The site on this target, subunit IIB of a PTS sugar transporter, poses a problem of mixed chemistry. Nonpolar proline, methionine and aromatic side chains lie among arginines, a glutamine and accessible backbone. A binder has to cover the greasy parts while leaving the polar groups with either a partner or access to water.

Target sequence: MNILLACSSGMSTSLVVKKMQEAAAKRNLECKIWAVAQDKVEEEMKKADVLLIGPQMRFLKQKFETMAKEIGINMDIIKPMDYGRCDGNAILDAAIDLIKE

Starting binder sequence: DELELARKQAEIAFAQVRKLDKSLKEGVENSMETVKEIIEPLKSNKKMLKFFRKVLLELVKEKLASLKDEGQRKVVREMEEEMKKLFDKYLN

Predicted structure:
């Protein structure tokens, strides 16, 4: 599974990625999880099975949703409480659910 | 710890107004949607909700102080009033 995160800030998103990687490892899931800045999303999402965007980037939801449909993947906004808590398990669950839709 | 999470939530909610990456009205609309998403899990924890409100309203006043354009100031004041009404539903 290839899970792409888009962020406007590096520090909090780096911790989210780390926590998701830890959650995937505990589940013995083979996942590639990475984050890119806004301007790299269009290129990088071609390699992804799902796109999650930070809640600080809600204003870009429509743009990325359109792009995701064009390449046949789902996307959503990370819930603000999950992002703020760096809840890697909850965010990983959300990503997996989106892949299965 | 709880209060730091509530502070982070206020900053997450206000990020789009702070950045002005799009028109201020659109930033306000997106911020209000994020506020509503944050309130839902907090509605049973009034201590966190009160602190979230406090920090959020402080950020609004800071933004208002930085704006010179009266049209932009009106947009932010209207958001402030909408926020107050929204919080009153859960804290009164």
């Amino acid at each position: 599974m290839n899970i792409l995160l888009a962020c406007s800030s590096g520090m909090s998103t780096s911790l989210v990625v780390k926590k998701m990687q830890e959650a995937a490892a505990k589940r013995n899931l083979e996942c590639k999880i990475w984050a890119v800045a806004q301007d790299k999303v269009e290129e990088e999402m071609k390699k992804a099975d799902v796109l999650l965007i930070g809640p600080q980037m809600r204003f870009l939801k429509q743009k990325f949703e359109t792009m995701a449909k064009e390449i046949g993947i789902n996307m959503d906004i990370i819930k603000p409480m999950d992002y703020g808590r760096c809840d890697g398990n909850a965010i990983l669950d959300a990503a997996i659910d989106l892949i299965k839709e | 710890d709880e209060l730091e999470l509530a502070r982070k939530q206020a900053e997450i909610a206000f990020a789009q107004v702070r950045k002005l990456d799009k028109s201020l009205k659109e930033g306000v609309e997106n911020s209000m949607e994020t506020v509503k998403e944050i309130i839902e899990p907090l509605k049973s924890n009034k201590k966190m909700l009160k602190f979230f409100r406090k920090v959020l309203l402080e950020l609004v006043k800071e933004k208002l102080a930085s704006l010179k354009d009266e049209g932009q100031r009106k947009v932010v004041r209207e958001m402030e009033e909408e926020m107050k009404k929204l919080f009153d539903k859960y804290l009164n």

The structures and outcomes here all come from computation, so they are forecasts of binding with no measurement behind them.

The binder starts with two helices against the target. On helix 1, L5 and Q9 meet target M81 and its neighbors, I12 covers target P55 and Q56, and Q16 reaches target F59. Helix 2 runs past target R58, P80 and M81. Each candidate is built on and compared with the reference, meaning the best design so far, and mutations always refer to the binder.

## Candidate 1: D21E

D21E is computed to be unfavorable. Binder D21 sits in the loop between the first two helices and has no lasting contact with the target. Glutamate keeps the charge and adds a methylene, yet the complex can no longer be placed with confidence. The contacts don't explain this, though aspartate's short side chain often helps hold a turn in shape.

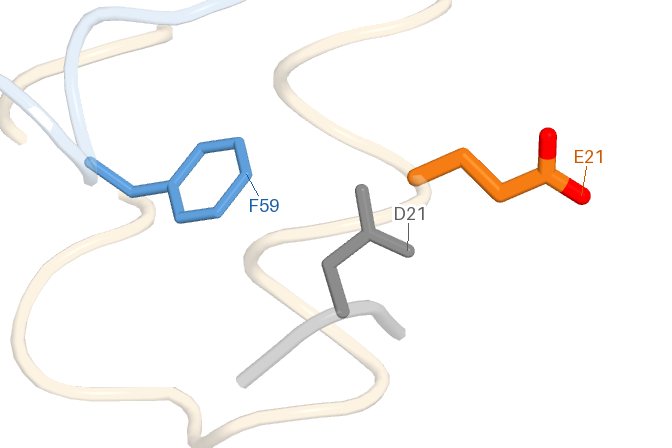
D21E near target F59, with the variant laid onto the earlier design's pose, the old side chain in gray, the new one in orange and target residues in blue. In every panel, a dashed line is a polar contact in that particular model; a bond that most other predictions lack is treated as absent in the text.

## Candidate 2: K22Y/L42V

The K22Y/L42V pair also comes out unfavorable in the calculation. Binder K22 is a loop residue with no regular partner on the target, whereas L42 on helix 2 rests against target M81. The variant has no reliable pose. Valine may be too short to reach the methionine, but the new tyrosine could also disturb the loop.

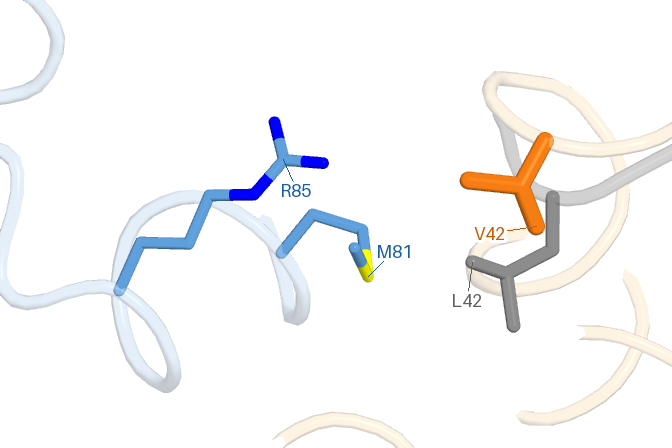
L42V with target M81 and R85.

## Candidate 3: N30K/T34S

N30K/T34S is computed to be strongly unfavorable. Both positions are on helix 2, where N30 lies against target R58 and F59, and T34 hydrogen bonds to R58 while touching P80. Lysine brings a positive charge toward the arginine, and serine keeps the hydroxyl but drops a methyl group. Either change could account for the uncertain docking that results.

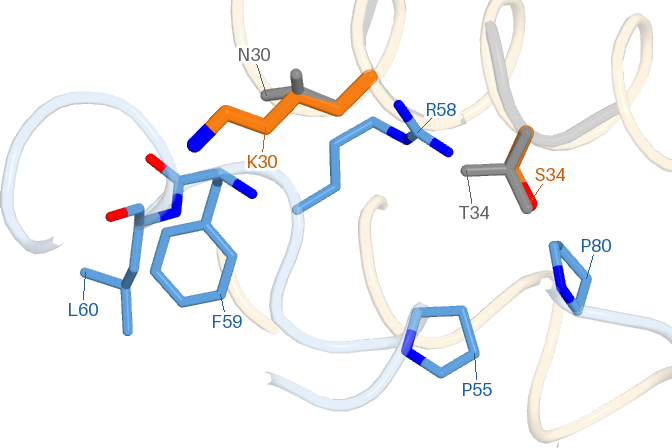
N30K/T34S laid onto the earlier design's pose, with target P55, R58, F59, L60 and P80.

## Candidate 4: L5M/I38M

For L5M/I38M, the computed effect is very unfavorable. In the reference, binder L5 covers target M81, G84 and R85, and binder I38 leans on target P80. No dependable pose emerges with the methionines. They are still nonpolar, so the inference is that shape or flexibility matters at one or both positions.

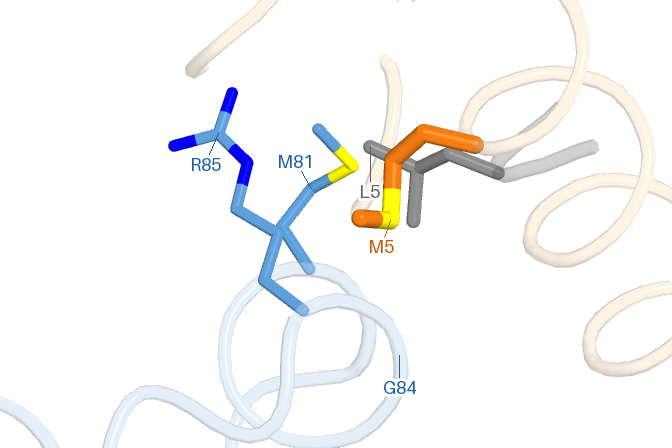
L5M with target M81, G84 and R85.

## Candidate 5: I38F

I38F on its own is computed to be highly unfavorable. The isoleucine's contact with target P80 gives way to a complex with no settled arrangement. An aromatic ring can pair well with proline in principle, but this spot may suit only a compact, branched side chain. That reading would also fit the methionine tried here.

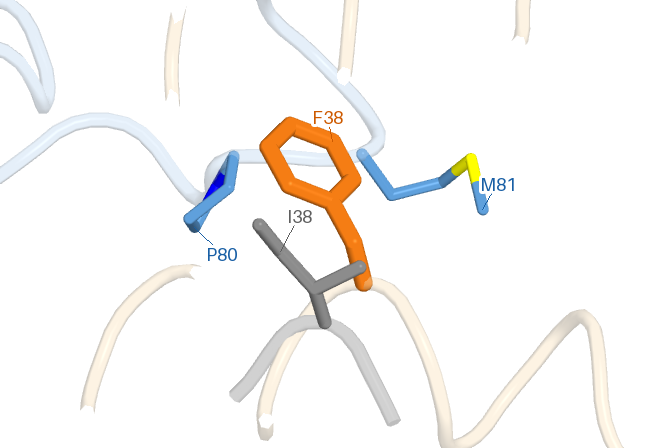
I38F with target P80 and M81.

## Candidate 6: E37Q

The calculation finds E37Q unfavorable by a wide margin. Binder E37, on helix 2, forms a salt bridge with target R58 and also touches P80. Glutamine has nearly the same size and shape but no charge, and with it the pose becomes unreliable. This clean comparison suggests that pairing the arginine with a carboxylate helps hold the predicted complex together.

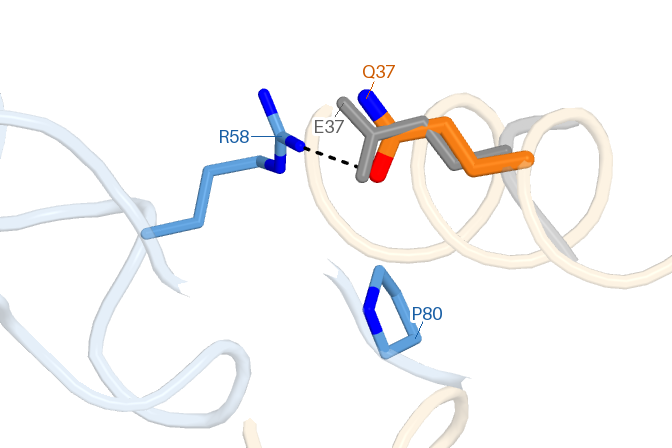
E37Q with target R58 and P80.

## Candidate 7: L5I/I12V

L5I/I12V is computed to be markedly unfavorable. On helix 1, isoleucine alters the branching of the side chain over target M81, G84 and R85, and valine removes a carbon from the one over target P55 and Q56. The variant cannot be docked convincingly. Looser packing is a plausible cause, although the two mutations cannot be separated.

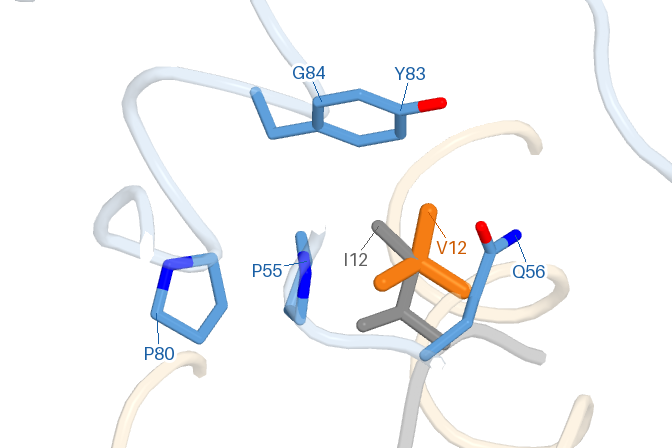
I12V with target P55, Q56, P80, Y83 and G84.

## Candidate 8: Q9E

With Q9E, the prediction is again strongly unfavorable. Binder Q9 lies against target P80 and M81 and hydrogen bonds to their backbone, while the glutamate variant has no trustworthy pose. Glutamate cannot donate a hydrogen bond, and it would put a charge against nonpolar side chains and backbone carbonyls. Stripping water from that charge is probably costly.

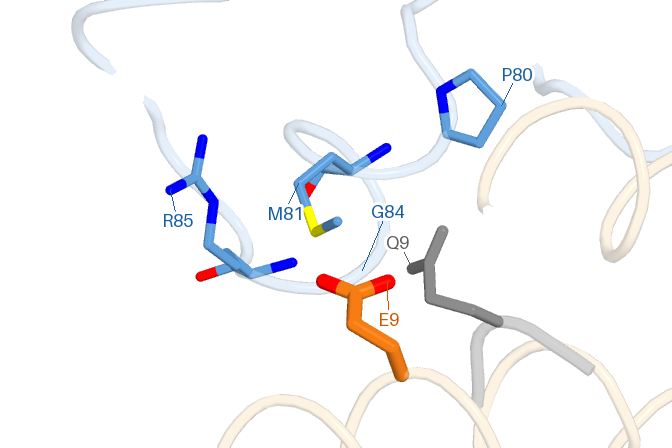
Q9E with target P80, M81, G84 and R85.

## Candidate 9: Q16W/E26V

Together, Q16W/E26V are computed to be unfavorable. Binder Q16 contacts target Q56, R58 and F59 and hydrogen bonds to the F59 backbone, whereas E26 on helix 2 only grazes F59. The variant's placement is uncertain. Tryptophan may be too bulky for the space, though valine, which is less comfortable in a helix than glutamate, could contribute.

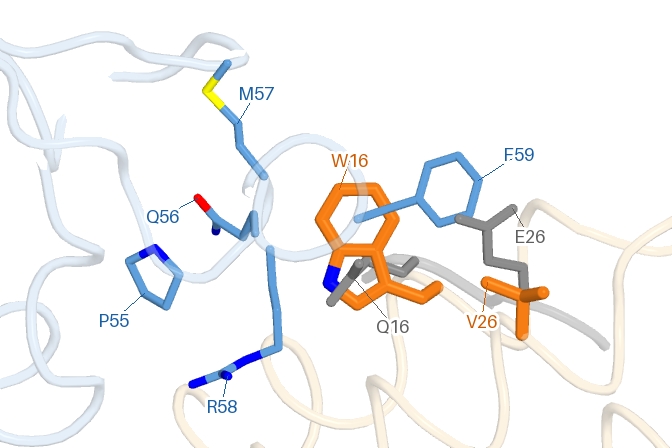
Q16W/E26V with target P55, Q56, M57, R58 and F59.

## Candidate 10: S23N

S23N is computed to be favorable and becomes the reference. Neither serine nor asparagine at this loop position keeps a contact with the target, so the interface offers no explanation. Asparagine is common in turns and might help the loop position the two helices.

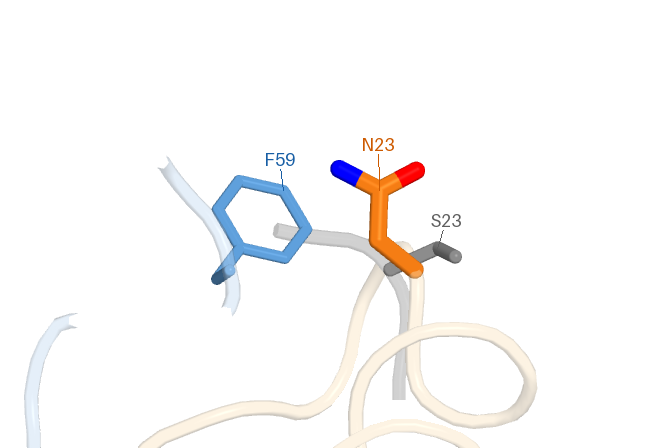
S23N with target F59.

## Candidate 11: K63F

Against the new reference, K63F is very unfavorable in the calculation. Binder K63 is on helix 3 and has no persistent target contact, yet the phenylalanine variant lacks a credible pose. Any effect is presumably indirect, perhaps through the way the binder's own helices fit together.

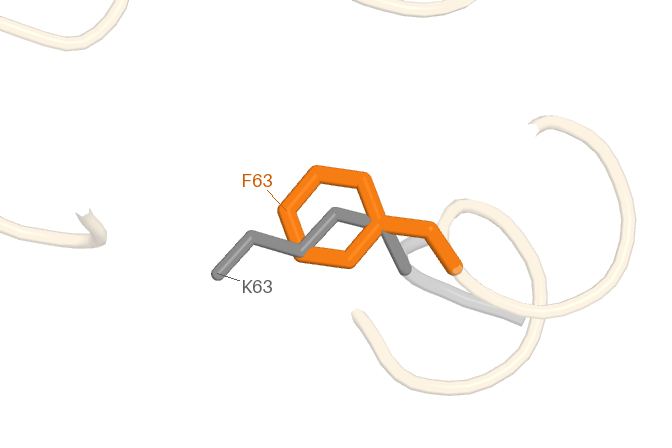
K63F, with no target residue close enough to be drawn.

## Candidate 12: L5H/Q9S

L5H/Q9S is computed to be heavily unfavorable, and the reference stays at S23N. Both original side chains touch target M81, with L5 also reaching G84 and R85, and Q9 reaching P80. The variant yields no firm pose. A more polar histidine and a much shorter serine probably cover this patch poorly, but their shares are unknown.

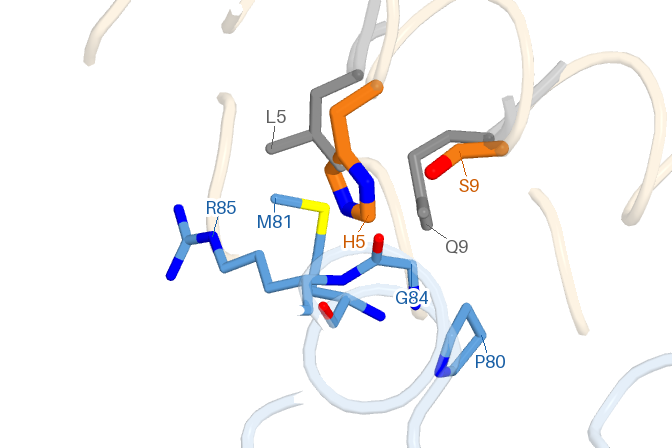
L5H/Q9S laid onto the earlier design's pose, with target P80, M81, G84 and R85.

## Candidate 13: Q9L

The computed outcome for Q9L is favorable, and it joins S23N in the reference. Leucine gives up the glutamine's backbone hydrogen bonding and its contact with target P80, but stays against M81. Meanwhile binder L5 loses touch with M81, and binder T34 picks up contact with P80.

The hydrogen bonding is evidently dispensable. Nonpolar cover for the methionine seems to be worth more, which agrees with the results for glutamate and, less directly, serine at this position.

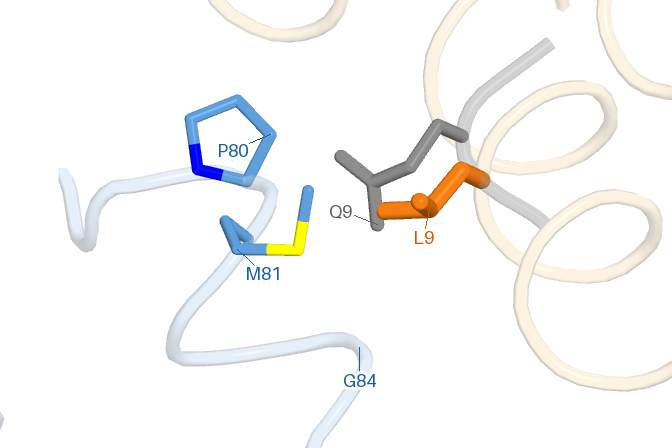
Q9L with target P80, M81 and G84.

## Candidate 14: Q16N/G27I

Q16N/G27I is computed to be favorable, so both mutations are carried forward. The shorter N16 still touches target F59, but leaves R58 and hydrogen bonds to the backbone of Q56 instead of F59. On helix 2, where G27 had no stable contact, I27 now lies against the F59 ring. Binder L9 also reaches target P80, while binder A15 drops away from Q56.

Extra nonpolar cover for the phenylalanine is a reasonable explanation, and replacing glycine may steady the helix. Neither mutation is tested alone, so the credit belongs to the pair.

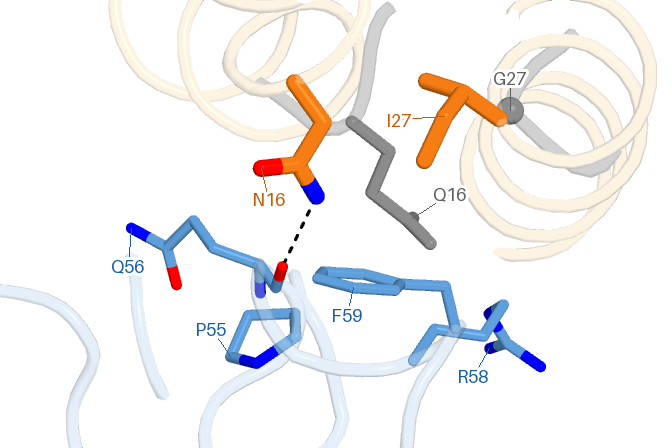
Q16N/G27I with target P55, Q56, R58 and F59.

## Candidate 15: K8R/L42F

K8R/L42F gives an unfavorable computed result and is not kept. In the current reference, K8 on helix 1 touches target G84 and hydrogen bonds to its backbone, and arginine does the same. F42 likewise keeps the leucine's contact with target M81. The contacts leave the decline unexplained, but the larger side chains gain no new partners.

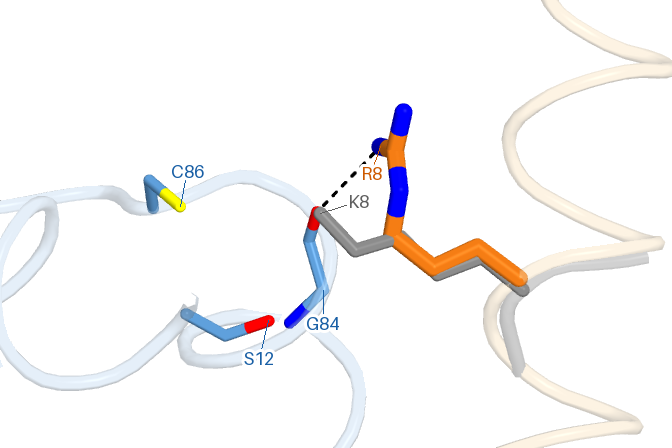
K8R with target S12, G84 and C86.

## Candidate 16: I12N/E37D

I12N/E37D is computed to be sharply unfavorable. Binder I12 by now sits against target P55, Q56 and Y83, whereas asparagine only brushes Q56 and Y83. D37 preserves both the salt bridge to target R58 and the contact with P80. Elsewhere, binder L9 loses target P80 and binder N16 loses F59, though binder A15 regains Q56.

The visible damage is mostly on helix 1, which suggests that a polar residue fills position 12 badly. A cost from the shorter acid cannot be excluded.

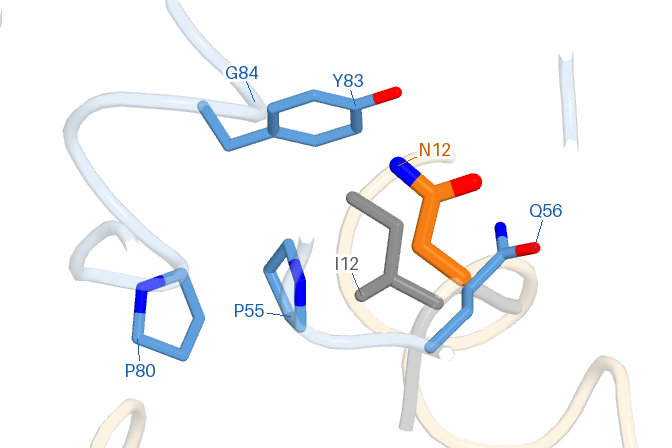
I12N with target P55, Q56, P80, Y83 and G84.

## Candidate 17: I12L/N16S

The calculation rates I12L/N16S favorable, and the reference takes both. L12 retains target P55, Q56 and Y83 and extends to P80. S16 gives up the hydrogen bond to the Q56 backbone but stays against F59, which binder L20 in the loop now touches too. Binder K8 loses its contact and hydrogen bond with target G84.

Predicted binding thus improves while hydrogen bonds are lost and nonpolar contacts are added. Leucine may fit its site better, and serine may leave room around the phenylalanine, but their contributions are not isolated.

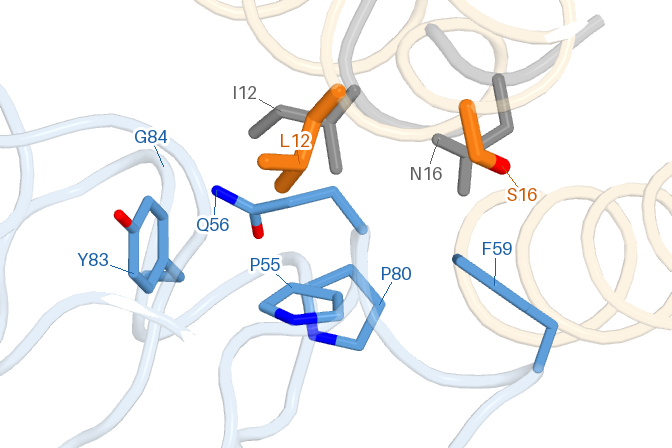
I12L/N16S with target P55, Q56, F59, P80, Y83 and G84.

Candidate 17 is the best design overall. It carries Q9L/I12L/Q16S/S23N/G27I relative to the start, its predicted binding is far better, and its interface is modelled with confidence.

Final binder sequence: DELELARKLAELAFASVRKLDKNLKEIVENSMETVKEIIEPLKSNKKMLKFFRKVLLELVKEKLASLKDEGQRKVVREMEEEMKKLFDKYLN

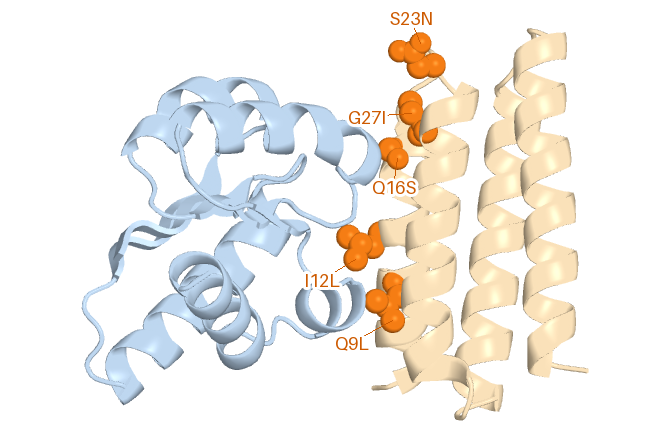
The whole final complex, with the target in pale blue, the binder in pale orange and the side chains that differ from the start as orange spheres.

On this target, the predictions favor aliphatic cover for the nonpolar surface. Binder L9 lies on target P80 and M81, L12 spans target P55, Q56, P80 and Y83, and L5 covers target G84 and R85. From helix 2, I38 meets target P80, while P41 and L42 meet M81. Around target F59, the favored arrangement is a small residue at binder position 16 with nonpolar L20 and I27 nearby, though the evidence comes from paired mutations.

The polar interaction to keep is the one with target R58, which takes a carboxylate from binder E37 and a hydrogen bond from T34, with N30 and E33 alongside. The backbone hydrogen bonds made by helix 1 appear expendable.

The predictions argue against neutralizing position 37, putting an acid at 9 or an aromatic ring at 38. More tentatively, they disfavor a lysine at 30, a shorter or polar residue at 12, a bulky one at 16, and replacing the leucines at 5 and 42. Positions away from the interface also need care, since mutations at 21, 23 and 63 each shift the predicted binding.